# Mutating a minibinder against archaeal ribosomal protein L18e

Target, 50S ribosomal protein L18e from Archaea: MKRKKFSEKNLKISAGMPPEARKTPFWKRVLELLSSSSRRKAGVNLSKIAAYSNGKVVVVPDKVLGAGSLSSKVTVAAVSFSESARKLIESSGGRAISIADAAKSNPTGKDLIIIK

Starting binder, 65 residues: PSEEEEELIEQIKDILSVYSFSFERFLSILKSQGFSSSQSIYNYADEMSDVDVMIYVFDVAEENQ

Predicted starting complex, target first:
Amino acid sequence: MKRKKFSEKNLKISAGMPPEARKTPFWKRVLELLSSSSRRKAGVNLSKIAAYSNGKVVVVPDKVLGAGSLSSKVTVAAVSFSESARKLIESSGGRAISIADAAKSNPTGKDLIIIK
Amino acid sequence: PSEEEEELIEQIKDILSVYSFSFERFLSILKSQGFSSSQSIYNYADEMSDVDVMIYVFDVAEENQ
């Protein structure tokens, strides 16, 4: 049986999540996606987030990139944000937050969506 | 020790490194909870996903800081 080798970066992000959130189904799925292979870590463009957010707070288990535009404010929790992505989110009135902060404020993940 | 047991031990050590928490101290705590050896830890973890192992080790380290 082969065990995954966790990256130090993703372990630190995961450890920052509150213990009660780490045990919920939504956040366990986020932890699983954070542990996925590096091939799936190409980043997520704001255009995809804008298309799929449907007015909900978005959790991205990857870096958010500034390609695209936002027509309305959105709150995005992610591994990291490019400088351009953060600027676009904030200029549209939204928020760019950490996964840990999103888990602290919403431990069960109710009404959150994952975009990967 | 088997290759699978060695992989689990290395995974646990990597997780513990986030807390600067020694593997020896981790084993001591597990022994107080009823584990007698690294083989018994492997047997317990054999049905756990990688994420379940991570969460378990985080909990032990955080509760014993």
């Amino acid at each position: 049986m082969k065990r995954k080798k966790f990256s130090e970066k993703n372990l630190k992000i995961s450890a920052g999540m509150p213990p009660e959130a780490r045990k919920t189904p939504f956040w366990k799925r986020v932890l699983e996606l954070l542990s996925s292979s590096s091939r799936r870590k190409a980043g997520v463009n704001l255009s995809k987030i804008a298309a799929y957010s449907n007015g909900k707070v978005v959790v991205v288990p990857d870096k958010v990139l500034g390609a695209g535009s936002l027509s309305s404010k959105v709150t995005v929790a992610a591994v990291s944000f490019s400088e351009s992505a953060r600027k676009l989110i904030e200029s549209s009135g939204g928020r760019a937050i950490s996964i840990a902060d999103a888990a602290k404020s919403n431990p069960t993940g109710k009404d959150l969506i994952i975009i990967k | 020790p088997s290759e699978e047991e060695e992989e689990l031990i290395e995974q646990i050590k990597d997780i513990l490194s986030v807390y600067s928490f020694s593997f020896e101290r981790f084993l001591s705590i597990l022994k107080s909870q009823g584990f007698s050896s690294s083989q018994s830890i492997y047997n317990y973890a054999d049905e756990m996903s990688d994420v379940d192992v991570m969460i378990y080790v985080f909990d032990v380290a955080e509760e014993n800081q």

The site spans the target's basic N-terminal tail, Met1 to Phe6, and a helical surface that includes Leu11, Ser14, Ala15, Arg22, Lys23, Lys28, Leu31 and Glu32. The binder meets it with helices 1 and 4, the end of helix 3 and the loop that follows.

All structures and effects on binding here are computed, and none has been tested experimentally. Each variant is compared with the parent sequence, the best design so far, and its mutations carry forward only if it improves on that parent.

## 1. Asp46→Glu/Phe58→Gln/Glu62→Met

Binder Asp46, in helix 3, grazes target Met1 and Arg3. In helix 4, Phe58 rests against target Ser14, Ala15 and Arg22, and Glu62 forms a salt bridge with that arginine. The predicted result is a large loss in binding relative to the parent.

Glu46 stays peripheral, Gln58 hydrogen-bonds to target Ser14 and the Leu11 backbone, and Met62 only brushes the surface. The new hydrogen bonds probably cannot repay the lost nonpolar packing and charge pairing.

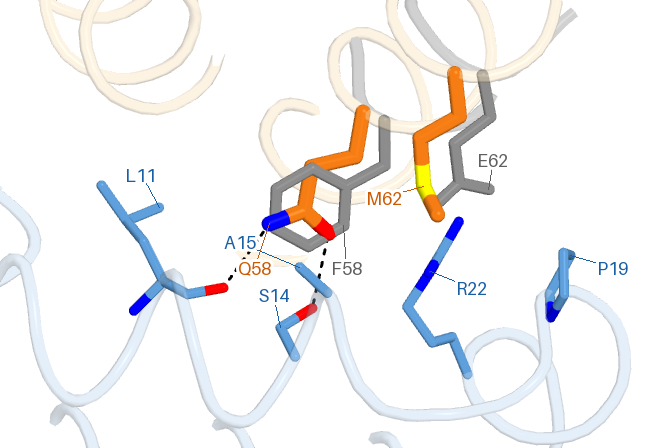
Phe58→Gln and Glu62→Met near target Leu11, Ser14, Ala15 and Arg22, with old side chains gray, new ones orange and target residues blue. These views use one predicted model apiece and draw its polar contacts as dashes; the text counts only contacts that most of the models share.

## 2. Glu4→Lys/Asp14→Phe/Phe58→Leu

In binder helix 1, Glu4 hydrogen-bonds to the target's Met1 backbone and Asp14 pairs with target Lys5. Phe58 covers the target's Ser14–Ala15 patch. These mutations are predicted to weaken binding sharply.

Lys4 finds no stable partner, Phe14 lies against target Phe6, Ser7, Glu8 and Leu11, and Leu58 keeps target Ser14 and Arg22. Binder Glu7 also loses its hydrogen bond to target Arg3. Removing acids beside the basic tail may be the main cost.

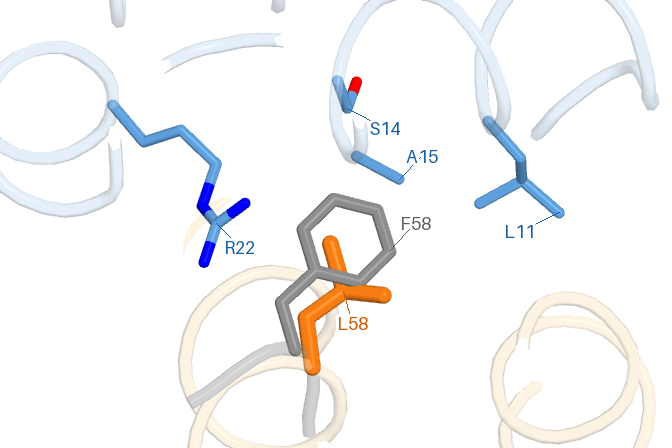
Phe58→Leu beside target Leu11, Ser14, Ala15 and Arg22.

## 3. Tyr19→Phe/Asp59→Asn/Glu62→Arg

Binder Tyr19, in helix 1, lightly touches target Ala15 and Arg22. In helix 4, Asp59 pairs with target Arg22 and Lys23, and Glu62 with Arg22. In this model, the variant appears far worse at binding.

It has no reliable bound arrangement, so new contacts cannot be read. Neutralizing one acid and reversing another plausibly turns attraction to this basic patch into repulsion.

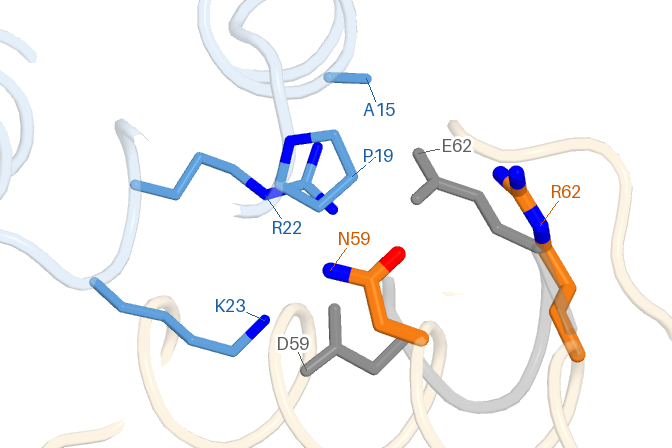
Asp59→Asn and Glu62→Arg, laid onto the parent's pose, near target Arg22 and Lys23.

## 4. Glu4→Asp/Leu8→Phe/Glu62→Pro

Binder Glu4 bonds to the target's Met1 backbone, nearby Leu8 skims target Arg3, and Glu62 pairs with target Arg22. Introducing these mutations greatly decreases predicted affinity.

The model cannot place the binder with confidence. Proline removes the charge at 62 and lacks the amide hydrogen a helix needs, either of which could contribute.

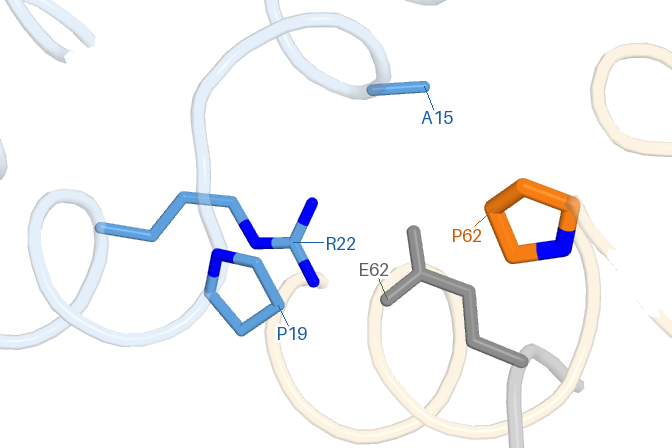
Glu62→Pro, overlaid on the parent's pose, near target Ala15, Pro19 and Arg22.

## 5. Glu7→Met/Met48→Phe/Asp52→Glu

Binder Glu7, in helix 1, lies along target Arg3 and hydrogen-bonds to its backbone. Loop residue Met48 binds that arginine through its own backbone, and Asp52, in helix 4, pairs with target Lys28. Modeled binding falls far below the parent's.

No dependable pose emerges. A methionine side chain cannot reproduce the Glu7 hydrogen bond, and a ring at 48 may disturb the loop.

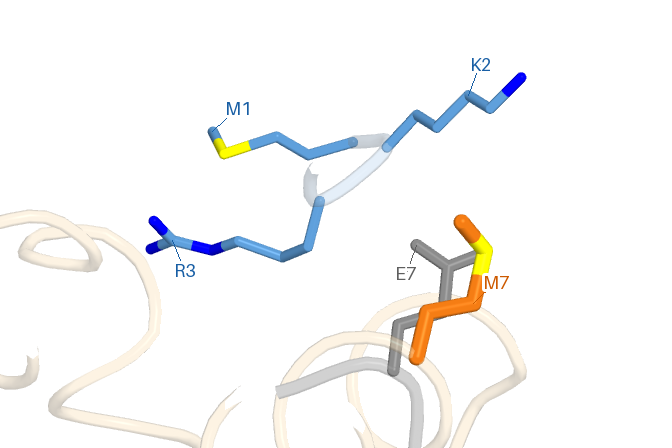
Glu7→Met, superposed on the parent's pose, beside target Met1, Lys2 and Arg3.

## 6. Glu4→Leu/Glu7→Pro/Val53→Glu

Binder Glu4 and Glu7 hold the target backbone at Met1 and Arg3, respectively, while Val53, in helix 4, sits at the fringe of Arg3. The mutations are expected to weaken binding severely.

The placement is uncertain. Both acids are gone from the start of helix 1, and proline may distort it, so the tail probably loses part of its docking surface.

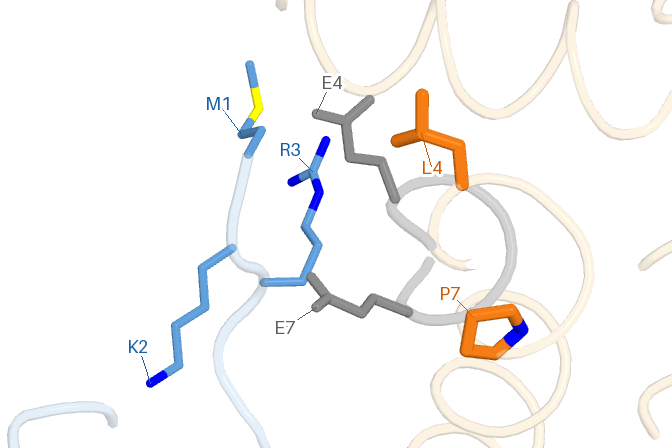
Glu7→Pro and Glu4→Leu, laid onto the parent's pose, beside target Met1, Lys2 and Arg3.

## 7. Glu7→Phe/Ala45→Tyr/Glu62→Lys

Binder Glu7 and the backbone of Ala45, in helix 3, both engage target Arg3, while Glu62 pairs with target Arg22. The modeled variant appears to bind much more poorly.

Again the complex is poorly defined. Large rings may crowd target Arg3, and Lys62 would bring a like charge toward target Arg22.

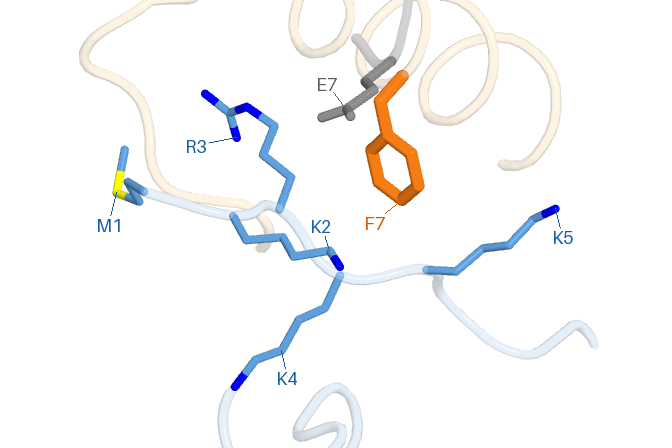
Glu7→Phe alongside the target tail, Met1 to Lys5.

## 8. Glu6→Met/Asp46→Gly/Phe58→Leu

Binder Glu6, in helix 1, has no lasting target contact. Asp46 grazes the tail, and Phe58 sits on target Ser14, Ala15 and Arg22. Introducing these mutations increases predicted affinity, and the variant becomes the parent sequence.

Met6 stays off the interface, Gly46 gains a backbone hydrogen bond to target Arg3, and Leu58 preserves the ring's contacts. Glycine's flexibility may let the end of helix 3 fit the arginine better. Leu58 also appeared in variant 2, which suggests that the accompanying mutations caused that loss.

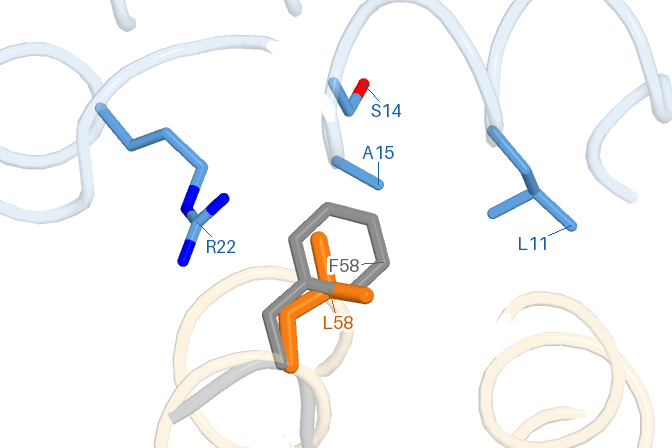
Phe58→Leu against target Leu11, Ser14, Ala15 and Arg22.

## 9. Ser38→Asp/Ala45→Leu/Met54→Leu

In binder helix 3, Ser38 has no persistent contact and the Ala45 backbone bonds to target Arg3. Met54, in helix 4, nestles among target Phe6, Leu11, Ser14 and Leu31. The computed result is a gain in binding, making this the new parent.

Asp38 stays clear of the target, Leu45 merely brushes Arg3, and Leu54 keeps only target Phe6 and Ser14. Binder Gln11 gains a hydrogen bond to target Arg3, while Asp50 leaves target Phe6. These contacts do not readily explain the gain, though leucine's helix preference or the added negative charge could help.

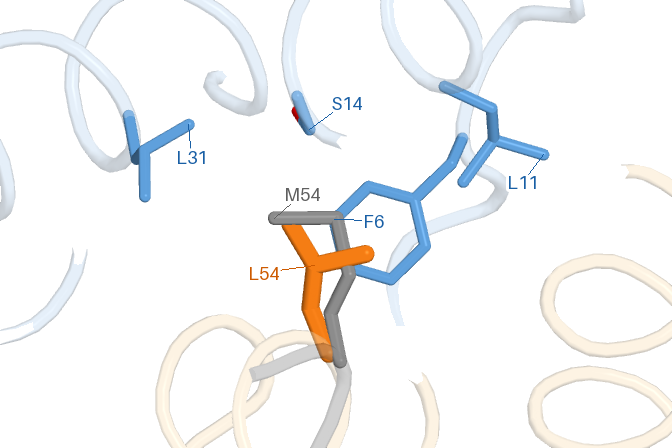
Met54→Leu among target Phe6, Leu11, Ser14 and Leu31.

## 10. Glu4→Pro/Leu8→Phe/Ile55→Leu

Binder Glu4 now lacks a stable contact, and Leu8 skims target Arg3. Ile55, in helix 4, fits among target Arg22, Lys23, Lys28 and Leu31. This set is predicted to weaken binding greatly.

Pro4 grazes target Met1, and Leu55 loses target Lys23 and Leu31. Phe8 presses against target Arg3, which loses its contacts with binder Glu7 and the recently gained Gln11 hydrogen bond. The ring may displace better partners, and leucine may fit its pocket less fully.

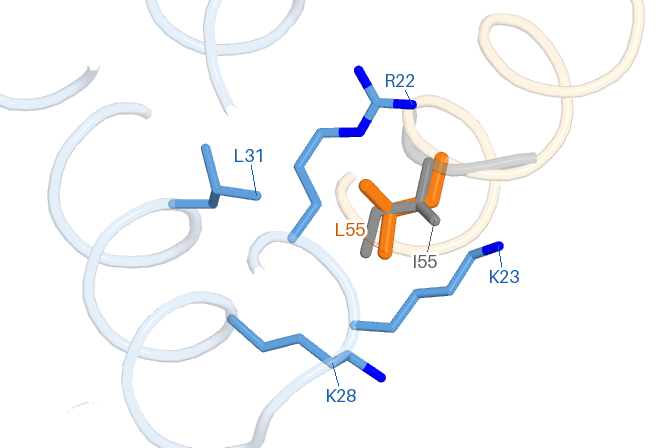
Ile55→Leu among target Arg22, Lys23, Lys28 and Leu31.

## 11. Ile15→Leu/Val18→Ala/Asp50→Asn

In binder helix 1, Ile15 contacts target Phe6 and Leu11, and Val18 also meets Leu11. Asp50, in helix 4, forms a salt bridge with target Arg3 and bonds to the Lys4 backbone. In the model, the variant is much worse at binding.

Leu15 keeps its partners, but Ala18 no longer reaches the target. Asn50 makes only a hydrogen bond to target Arg3. The binder's Leu45 backbone gains a bond to that arginine, apparently too little to offset the lost charge and packing.

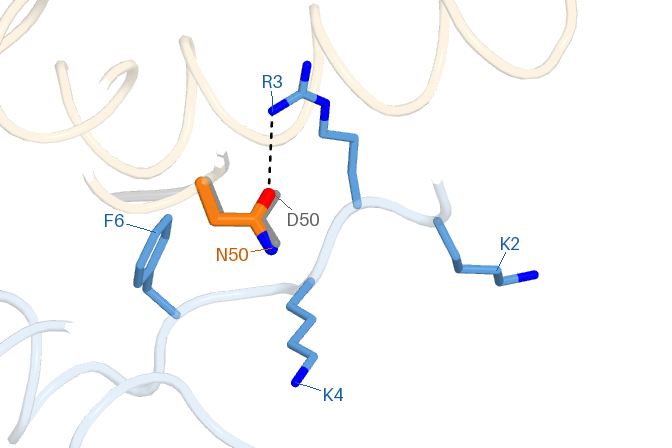
Asp50→Asn beside target Lys2, Arg3, Lys4 and Phe6.

## 12. Leu8→Gln/Ile15→Leu/Glu62→His

Binder Leu8 borders target Arg3, Ile15 covers target Phe6 and Leu11, and Glu62 pairs with target Arg22. With these mutations, expected affinity drops steeply.

No trustworthy pose is available to interpret. Histidine cannot supply the negative charge at 62, and polar Gln8 might loosen the binder's own packing.

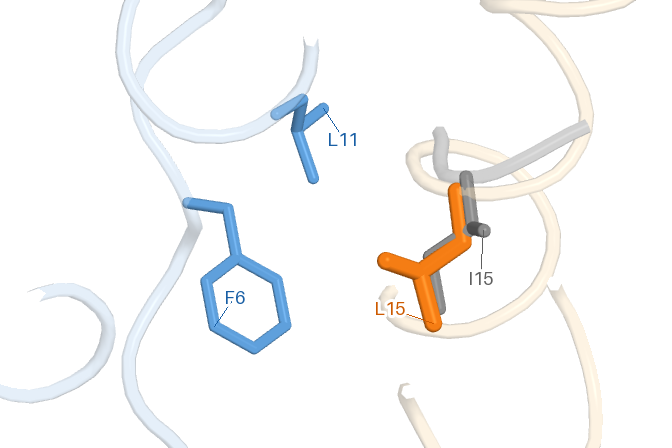
Ile15→Leu next to target Phe6 and Leu11.

## 13. Glu7→Pro/Ile15→Val/Leu58→Glu

Binder Glu7 bonds to the target's Arg3 backbone, Ile15 contacts target Phe6 and Leu11, and Leu58 covers target Ser14, Ala15 and Arg22. The prediction is a large loss of binding.

Pro7 touches target Arg3 without the hydrogen bond, and Val15 lets go of target Phe6, as does binder Gln11. Glu58 gains a salt bridge to target Arg22 and a hydrogen bond to Ser14 but leaves Ala15. The weaker hold on the tail probably outweighs these gains.

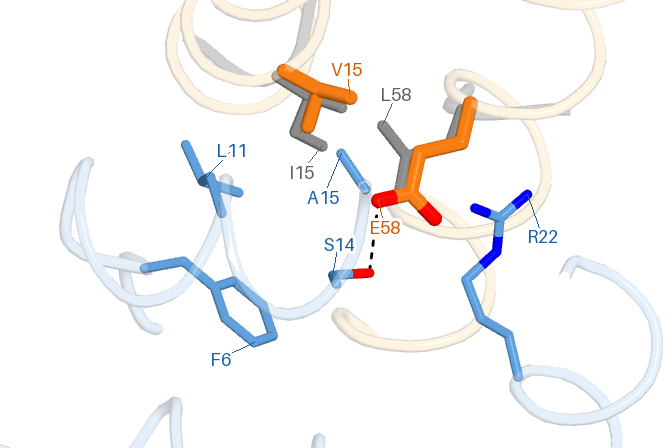
Leu58→Glu and Ile15→Val near target Phe6, Leu11, Ser14, Ala15 and Arg22.

## 14. Glu4→Lys/Leu58→Met/Asp59→Leu

Binder Glu4 has no regular partner, Leu58 lies on the target's Ser14–Ala15 patch, and Asp59 pairs with target Arg22 and Lys23. These mutations leave predicted binding about unchanged, so the parent stays.

Lys4 brushes target Met1, and Leu59 only skims target Pro19 and Lys23. Met58 keeps the leucine's contacts and adds target Leu11, though some neighboring packing is lost. Either the Asp59 salt bridges are dispensable or methionine compensates for them.

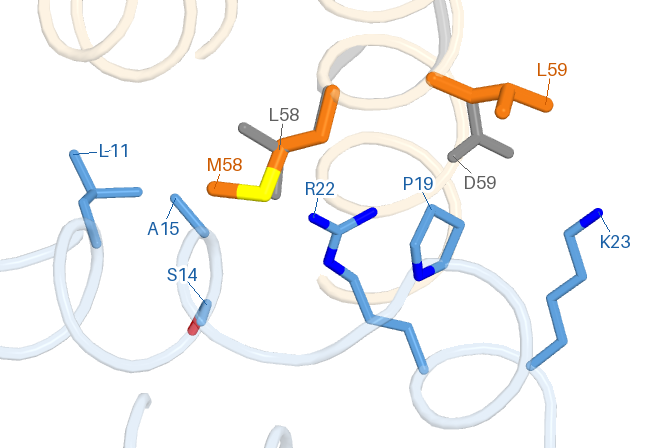
Leu58→Met and Asp59→Leu near target Leu11, Ser14, Ala15, Arg22 and Lys23.

## 15. Gln11→Arg/Val18→Ile/Leu58→Asn

Binder Gln11, in helix 1, hydrogen-bonds to target Arg3 and the Lys4 backbone and leans on Phe6. Val18 meets target Leu11, and Leu58 covers the Ser14–Ala15 patch. The modeled variant appears far weaker at binding.

Ile18 keeps its contact, while Asn58 retains only target Arg22. Arg11 puts positive charge beside target Arg3, which loses its bonds to the binder's Gly46 and Met48 backbones. Repulsion probably dislodges the arginine.

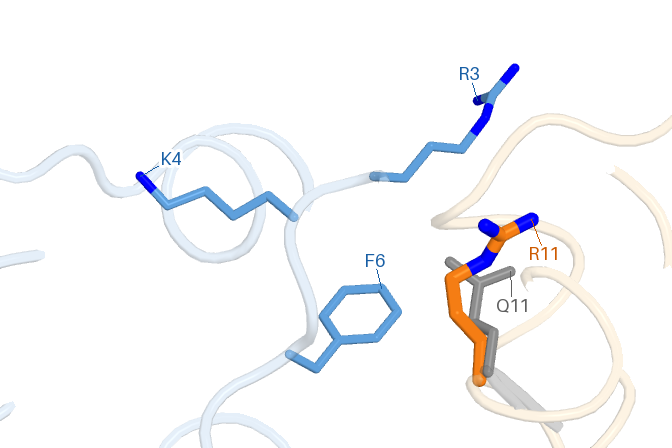
Gln11→Arg beside target Arg3, Lys4 and Phe6.

## 16. Leu8→Met/Val53→Ile/Asp59→Pro

Binder Leu8 and Val53 lie at the margin of target Arg3, and Asp59 pairs with target Arg22 and Lys23. Introducing this set greatly lowers computed affinity.

The binder has no well-defined position. Since variant 14 tolerated losing the charge at 59, proline's disruption of helix 4 is a likelier cause.

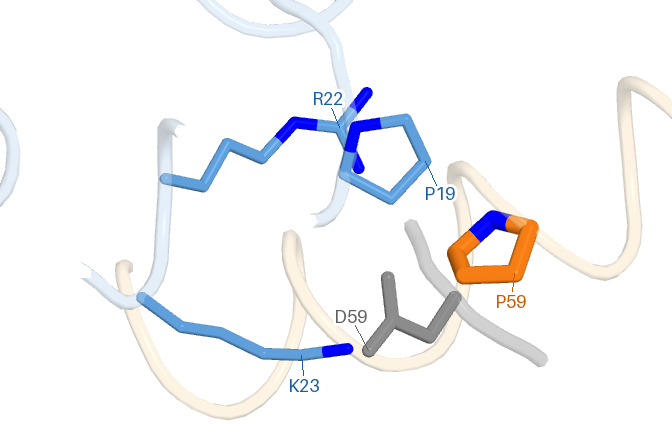
Asp59→Pro, overlaid on the parent's pose, near target Pro19, Arg22 and Lys23.

## 17. Leu54→Ile/Ile55→Val/Asp59→Pro

Along binder helix 4, Leu54 contacts target Phe6 and Ser14, Ile55 fills the pocket by target Leu31, and Asp59 faces target Arg22 and Lys23. Predicted binding is far below the parent's.

No convincing complex forms in the model. Sharing Pro59 with variant 16 points again to a damaged helix, although the altered packing may contribute.

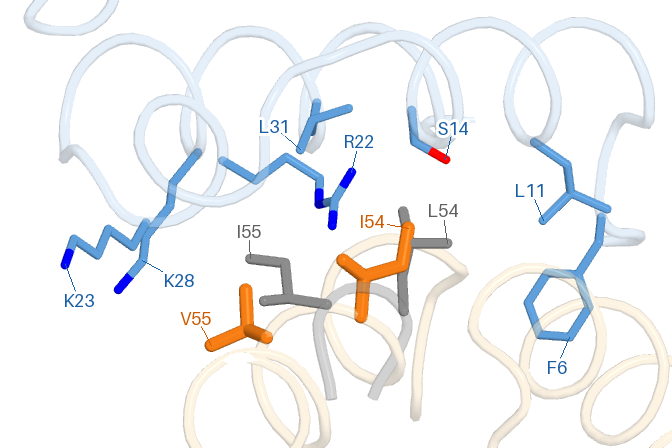
Ile55→Val and Leu54→Ile near target Phe6, Ser14, Arg22, Lys28 and Leu31.

## 18. Ser17→Lys/Tyr19→Met/Ser20→Asn

At the end of binder helix 1, Tyr19 now rests on target Ala15, while Ser17 and loop residue Ser20 have no lasting contacts. These mutations are expected to leave binding essentially unchanged, and the parent is retained.

Lys17 and Asn20 remain unengaged, and Met19 grazes target Ala15. Small gains and losses in packing elsewhere seem to cancel, suggesting a tolerant edge of the interface.

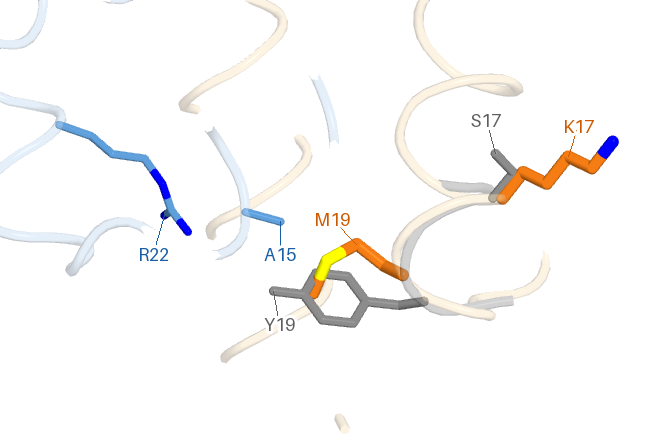
Tyr19→Met and Ser17→Lys, with target Ala15 and Arg22.

## 19. Val18→Ile/Val51→Ala/Leu54→Ile

Binder Val18 meets target Leu11. In helix 4, Val51 lies against target Leu31 and Glu32, and Leu54 against target Phe6 and Ser14. In this model, the variant appears worse at binding.

Ile18 adds target Lys12, Ala51 trades target Leu31 for Lys28, and Ile54 trades target Ser14 for Leu11 and Leu31. The contacts give no clear explanation, but alanine buries less surface and isoleucine favors a helix less than leucine does.

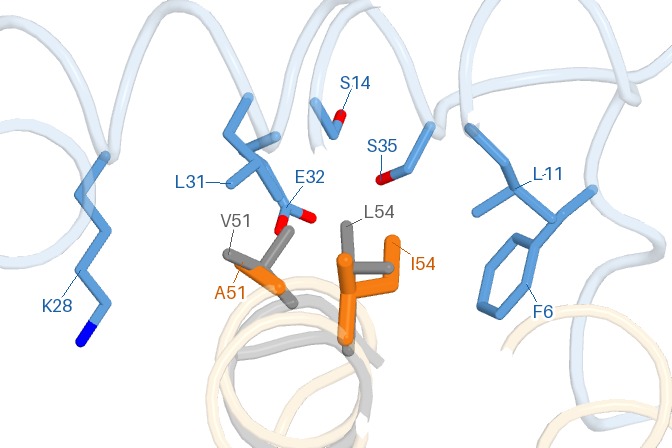
Leu54→Ile and Val51→Ala near target Phe6, Leu11, Ser14, Lys28, Leu31 and Glu32.

## The resulting design

The best design is variant 9, carrying Glu6→Met/Ser38→Asp/Ala45→Leu/Asp46→Gly/Met54→Leu/Phe58→Leu. It is predicted to bind far better than the starting sequence, with a confidently modeled interface.

Final sequence: PSEEEMELIEQIKDILSVYSFSFERFLSILKSQGFSSDQSIYNYLGEMSDVDVLIYVLDVAEENQ

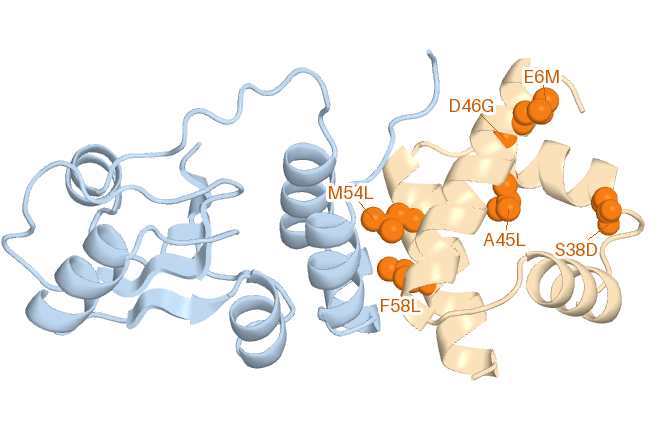
The final complex, with the target pale blue, the binder pale orange and side chains that differ from the start as orange spheres.

## What this target wants from a binder

Mutations always came in groups, so preferences at single positions are inferences. The predictions favor a polar, acidic cradle for the target's tail, especially Arg3, built from binder Glu7, Gln11 and Asp50 and the backbones of Gly46 and Met48. Binder Asp14, Asp52 and Glu62 complement target Lys5, Lys28 and Arg22, respectively. Every variant replacing Glu7 or Glu62 fares much worse, whereas Asp59 appears replaceable.

Between these polar contacts, the models favor medium-sized nonpolar side chains: binder Ile15, Val18 and Leu54 around target Phe6 and Leu11, Val51 and Ile55 by target Leu31, and leucine or methionine at 58 over target Ser14 and Ala15. Binder positions 17, 19 and 20 appear tolerant.

The predictions argue against proline within helices 1 and 4, positive charge at binder positions 11 and 62, polar side chains at 58, new aromatic rings around target Arg3, and shrinking the nonpolar side chains that contact target Phe6, Leu11 and Leu31.